Target, a bacterial aldehyde oxidase/xanthine dehydrogenase second molybdopterin binding domain-containing protein: MLSGRDRRGGRQGPVRAAAVLELAAIKAGWGRPLPPGRHRGIAVAESFGSWVAQVAEVSVSPAGEVRVHRVVCAVDCGVVVNPDTVEAQMESGIVYGLTAALMGQITIANGRVEQSNFHDYPVLRINQMPVVEVHIMPSAEAPGGVGEPGTPPIAPAVMNAIFAATGKRIRSLPVSKHDLRRA

Starting design, a 90-residue minibinder: SLEAVIELVRAIEENLEEIYELLDELADLEEAVIAEIDGFRVRAFYEDDDDGRILRLVILDDDGDESDEVVVTFYDDGSRSYFVFPDDDN

In silico complex, binder last:
């Protein structure tokens, strides 16, 4: 075993996946009350050398309309040169992924967009935009990507939040094709 | 709980060699098994997908009731993605 290792031969320090999950949960206030009618879900993914966890806070109206009010994002992208750039790219990836998940004819497969016609691409309106918070992990790891890694966790986080709100676990996108009306 | 899910993710990342052995066992059996991962008692399901190998772990409480769930995809390049499903009301 190398000096500084914990157990099982690993290096001393936090497991990145668990660390971003913990940070996202703490910053989102997980375990504390939400505003009435709000529910939340959390997800984590690794891509391009970065770990990203996201908490999505949603509401589901009696008519079955899903609104995403807040997204809290924790990212470990290794050593950071420009945190403002990291924050902007995470926000962009989240908004892109939300459009796909909630509304759209955008197919996401294997972490990439399958849509070929930009004229059919729906966009979130201003009143549909969540508040997005980005929290960057302090990290000595090699720099990872920050563009597309903001996208993969948002759909699962929203789907988990919908389950929390309705008891219905949807397994396909877009969210808009599912009947989420109250009984 | 979210804490249980986070600790299971940590356990998976700290024990990848054992997890790959579990994947191989599950692929051969073609059915779910009860396994123990760093103190977690889980029902483990396997699926082979175009994108990689998928392991679904459902945490079992002392009574055998299912609770929290973690789904991890193992890609050919050694990377992993986790979808987590804490059984919390929060």
């Amino acid at each position: 075993m190398l000096s500084g290792r914990d157990r099982r031969g690993g290096r001393q320090g936090p497991v990145r996946a668990a660390a971003v999950l913990e940070l996202a949960a703490i910053k989102a206030g997980w375990g504390r009350p939400l505003p009435p009618g709000r529910h939340r879900g959390i997800a984590v993914a690794e891509s391009f050398g970065s770990w990203v966890a996201q908490v999505a806070e949603v509401s589901v109206s009696p008519a079955g309309e899903v609104r995403v009010h807040r997204v809290v994002c924790a990212v470990d992208c290794g050593v950071v040169v420009n945190p403002d750039t990291v924050e902007a790219q995470m926000e962009s990836g989240i908004v892109y992924g939300l459009t796909a998940a909630l509304m759209g004819q955008i197919t996401i497969a294997n972490g990439r967009v399958e849509q070929s016609n930009f004229h059919d691409y729906p966009v979130l309106r201003i009143n549909q935009m969540p508040v997005v918070e980005v929290h960057i992990m302090p990290s000595a790891e090699a720099p990872g990507g920050v563009g597309e890694p903001g996208t993969p966790p948002i759909a699962p986080a929203v789907m988990n939040a919908i389950f929390a709100a309705t008891g219905k676990r949807i397994r396909s996108l877009p969210v808009s094709k599912h009947d989420l009306r109250r009984a | 709980s979210l804490e249980a899910v986070i600790e299971l993710v940590r356990a998976i990342e700290e024990n990848l060699e054992e997890i790959y052995e579990l994947l191989d066992e599950l692929a051969d059996l073609e059915e779910a098994v009860i396994a123990e991962i760093d103190g977690f008692r889980v029902r483990a399901f396997y699926e082979d997908d175009d994108d990689g190998r998928i392991l679904r772990l459902v945490i079992l409480d002392d009574d055998g009731d299912e609770s929290d769930e973690v789904v991890v995809t193992f890609y050919d390049d050694g990377s992993r993605s986790y979808f987590v499903f804490p059984d919390d009301d929060n």

The site spans a target helix carrying A18, L21 and E22, a strand around V44, and neighbors including V15, W30, W51 and N160. The binder lays helix 1 against the target helix and pairs strand 5 with the target strand. All structures are computed, and every statement about binding rests on calculation rather than experiment. Mutations are always in the binder, and the starting design is the first lead.

## Design 1

With N to H at position 15, Y to R at 82 and D to T at 88, predicted binding is essentially unchanged. Binder H15 loses the hydrogen bond to target R8, and T88 only grazes target W30. In a shifted pose, binder R82 keeps the backbone pairing with target V44 but trades W51 for A17 and a salt bridge to E46. Gains and losses may cancel.

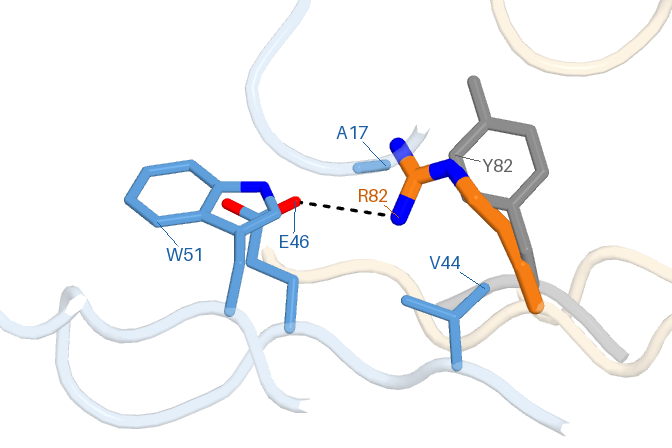
Y to R at position 82 near target A17, V44, E46 and W51, with the old side chain gray, the new one orange and target residues blue. Only one of the repeated predictions is pictured each time, with dashes for its possible hydrogen bonds; only those that persist from model to model count as bonds in the text.

## Design 2

I to D at position 6 and R to W at 10 give a far poorer predicted binder, with no reliable pose. Binder I6 lies against target A18, L21 and E22 in the lead, so aspartate would put charge on a hydrophobic patch beside another acid. The bulky tryptophan could also be responsible.

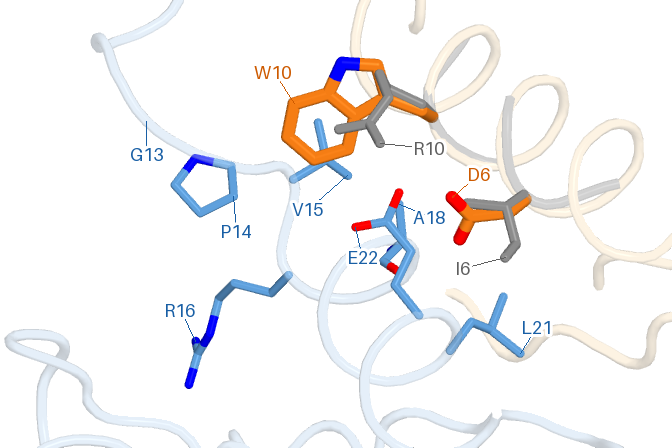
R to W at position 10 and I to D at 6, overlaid on the earlier pose, with target V15, A18, L21 and E22.

## Design 3

This design combines L to E at position 2, S to R at 81 and D to E at 88. It is predicted to bind much more weakly, and its placement is uncertain. The lead's L2 touches target W30 and its S81 touches target A45. Charge or bulk may suit these nonpolar contacts poorly, though no mutation is isolated.

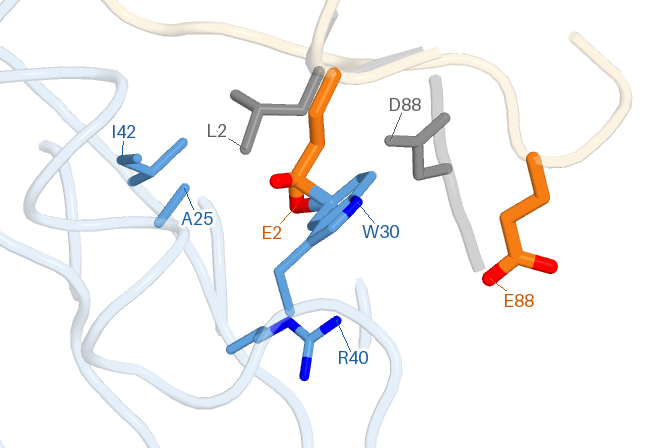
L to E at position 2 and D to E at 88, with target A25, W30, R40 and I42.

## Design 4

E to Q at position 14 leaves predicted binding about the same. Both side chains rest on target V15, suggesting that this contact does not need the negative charge.

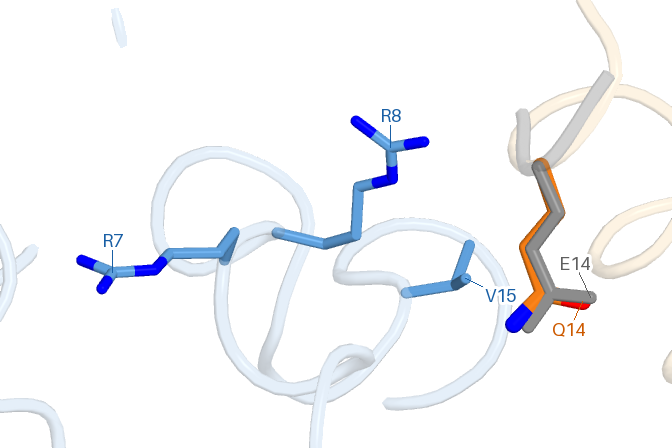
E to Q at position 14, with target R7, R8 and V15.

## Design 5

For R to M at position 10, the predicted effect is negative. Methionine keeps target A18 and gains P14, but loses V15 and the salt bridge to E22. The pose shifts, binder E14 also leaves target V15, and binder R56 nears the like-charged target R171. Any of these changes could contribute.

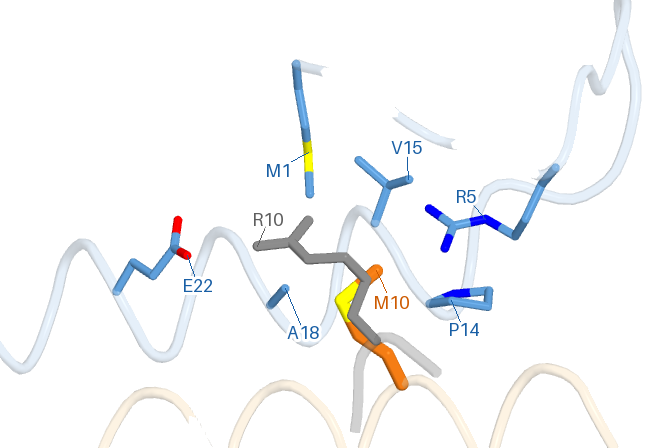
R to M at position 10, with target P14, V15, A18 and E22.

## Design 6

After R to Q at position 10, predicted binding is roughly unchanged. Glutamine also lacks the salt bridge, but touches target P14 and V15 and hydrogen-bonds to the V15 backbone. The bridge therefore looks dispensable. Arginine and glutamine share a polar tip and contact with target V15, which may explain their advantage over methionine.

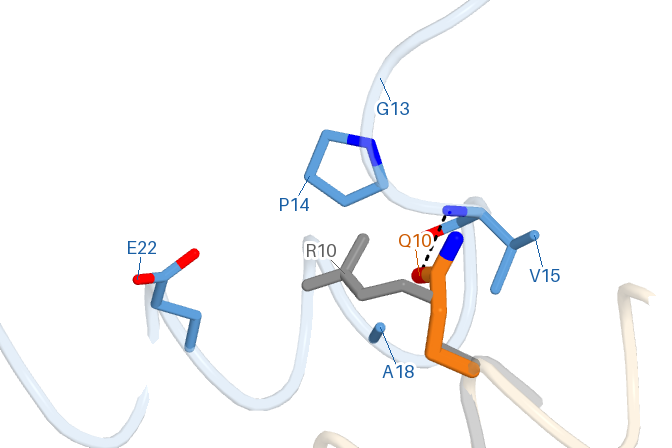
R to Q at position 10, with target P14, V15, A18 and E22.

## Design 7

L to R at position 2, Y to F at 82 and V to I at 84 greatly reduce predicted binding. No dependable pose emerges. The strand mutations are conservative, whereas arginine replaces a hydrophobic contact with target W30 and may be repelled by target R40. Position 2 is thus a suspect, but only by inference.

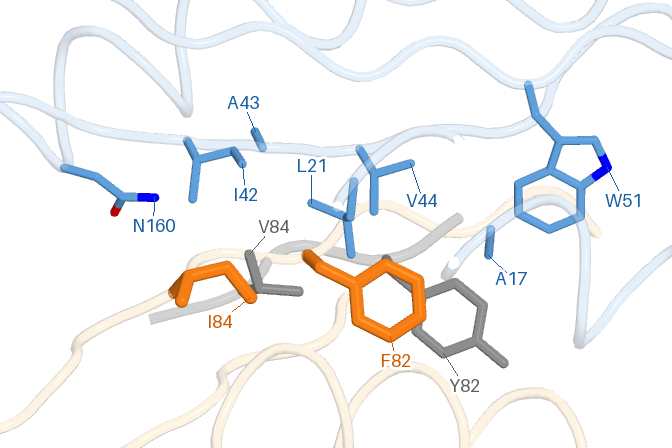
Y to F at position 82 and V to I at 84, with target L21, I42, V44 and W51.

## Design 8

With E to M at position 13 alone, the design is predicted to bind far worse. The model cannot place it with confidence. Binder E13 sits against target V15 and W51, which might seem to welcome methionine, so the contacts do not explain this result.

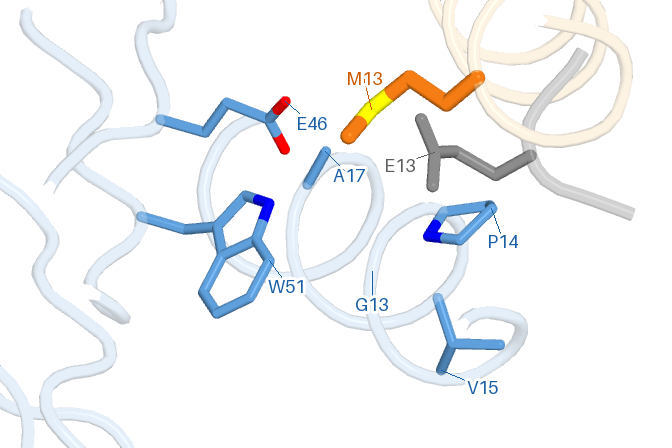
E to M at position 13, with target V15, A17, E46 and W51.

## Design 9

V to L at position 9 and F to A at 83 make a poorer predicted binder. Binder L9 meets target A17 instead of L21, while A83 retains little contact with target P156. As the pose shifts, binder I6 leaves target A18, and binder R10 and E14 leave target V15. Leucine may unseat the helix, though the lost ring could also matter.

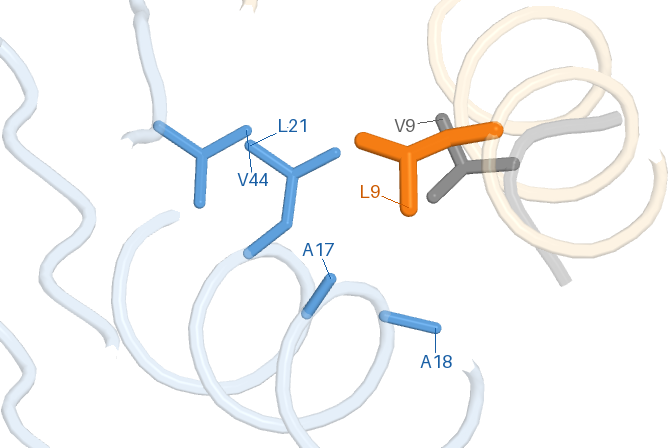
V to L at position 9, with target A17, A18, L21 and V44.

## Design 10

Here the mutations are V to I at position 9, E to H at 14 and D to E at 88. Predicted binding hardly changes. The pose shifts, with binder I9 brushing target L21 and its neighbors and E88 brushing target W30. Binder H14 keeps target V15 and hydrogen-bonds to the backbone of target R11, perhaps offsetting the looser packing.

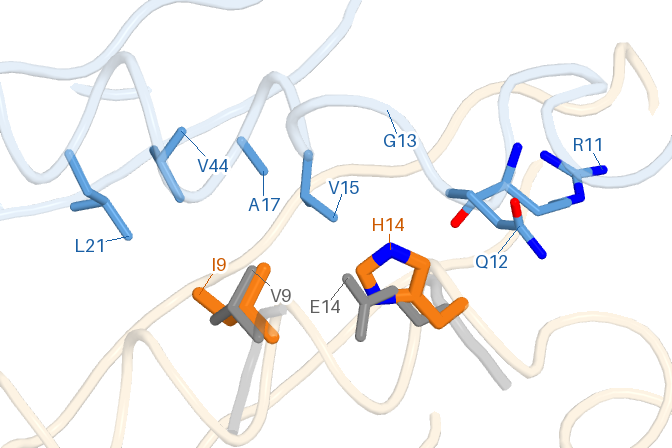
E to H at position 14 and V to I at 9, with target R11, V15, A17 and L21.

## Design 11

V to L at position 84 greatly improves predicted binding, and this design becomes the current lead. Leucine keeps the contact with target I42 and the backbone hydrogen bond to N160, and also reaches L21. Its extra length probably fills space between the target's strand and helix. The pose adjusts, bringing binder S79 against target E46, while binder R80 gains a salt bridge to that residue and contact with target W51.

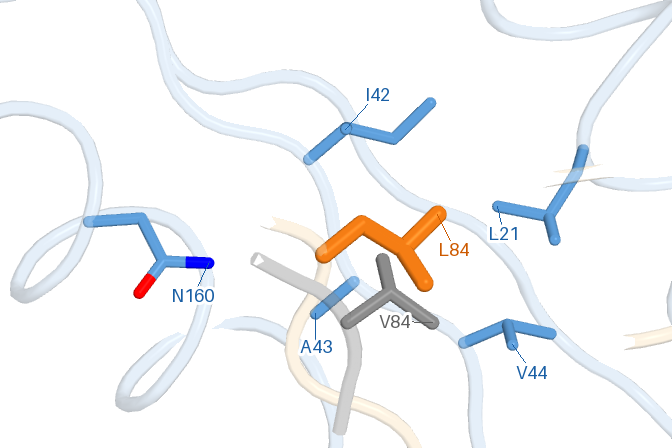
V to L at position 84, with target L21, I42, V44 and N160.

## Design 12

D to L at position 89 and N to Q at 90 leave predicted binding near that of the current lead. Binder L89 gives up aspartate's hydrogen bond and packing with target W30 to lie on F163 and A164. Binder Q90 adds backbone hydrogen bonds to target W30 and R40. The tail seems to exchange one comparable arrangement for another.

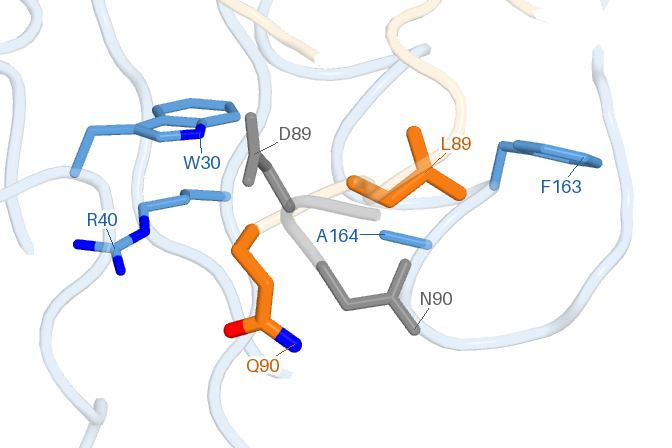
D to L at position 89 and N to Q at 90, with target W30, R40, F163 and A164.

## Design 13

E to A at position 3, D to G at 77 and F to S at 83 yield a better predicted binder, and all are carried forward. Positions 3 and 77 make no lasting target contact before or after. Serine replaces the ring's packing on target P156 with light contact to I42, P156 and N160. The pose shifts, and binder R80 loses its salt bridge to target E46. These contacts do not explain the gain, and no mutation can take sole credit.

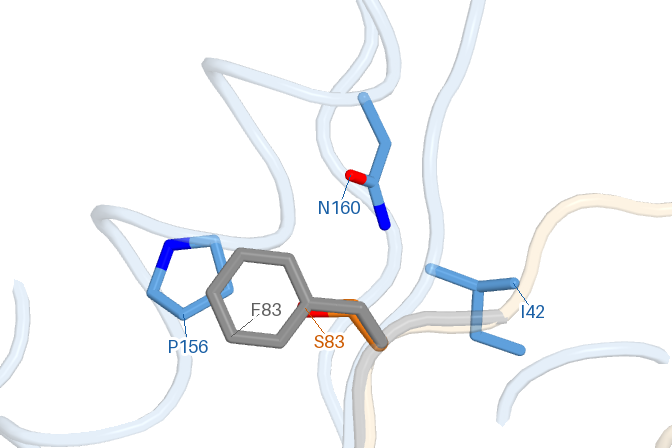
F to S at position 83, with target I42, P156 and N160.

## Design 14

With I to Q at position 6, R to Y at 80 and Y to K at 82, predicted binding is sharply reduced. No trustworthy pose remains. As in design 2, a polar residue replaces binder I6 on the target helix. However, the lead's R80 and Y82 both touch target W51, so the strand mutations may share the cost.

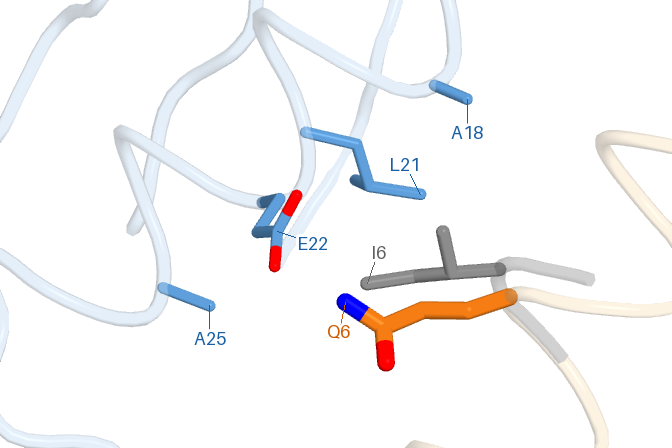
I to Q at position 6, with target A18, L21, E22 and A25.

## Design 15

D to K at position 76 and F to I at 85 have a positive predicted effect, and both are kept. Position 76 stays out of steady contact. Binder I85 retains target N160 and exchanges R169 for F163, plausibly a better partner for a hydrocarbon side chain, while binder L84 stops packing on target I42. The charge reversal may also contribute.

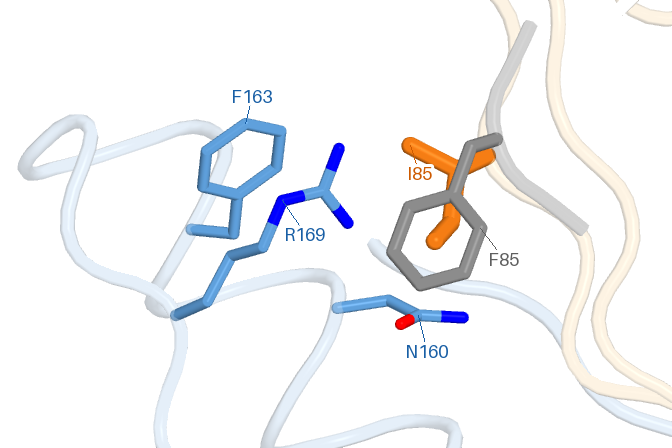
F to I at position 85, with target N160, F163 and R169.

## The final design

Design 15 is the best overall, combining the mutations of designs 11, 13 and 15. It is predicted to bind far more tightly than the start, with a confidently modelled interface.

Final sequence: SLAAVIELVRAIEENLEEIYELLDELADLEEAVIAEIDGFRVRAFYEDDDDGRILRLVILDDDGDESDEVVVTFYKGGSRSYSLIPDDDN

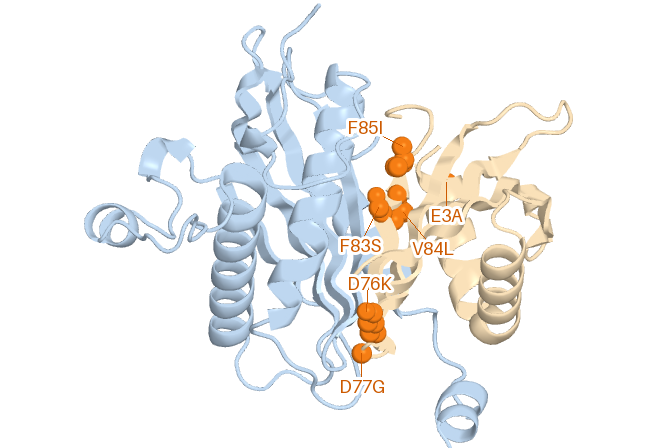
The final complex, with the target pale blue, the binder pale orange and side chains that differ from the start as orange spheres.

## What the target wants

The predictions favor a binder strand whose backbone pairs with target E46, V44 and I42 through positions 80, 82 and 84. Leucine at 84, reaching target L21, is the clearest single gain. Binder R80 and Y82 cover target W51. Serine at 83, finally hydrogen-bonded to target N160, and isoleucine at 85, against target F163, are supported only in combination with other mutations.

On helix 1, the predictions favor hydrophobic L2 against target W30, and I6 and V9 against target L21. Position 10 takes arginine or glutamine beside target V15, and position 13 prefers glutamate to methionine. Position 14 and the tail are more tolerant.

The clearest mutations to avoid are methionine at 10 or 13. Charge at 2, polar residues at 6, leucine at 9 and arginine at 81 also appear only in poorer predicted binders, although none was tested alone.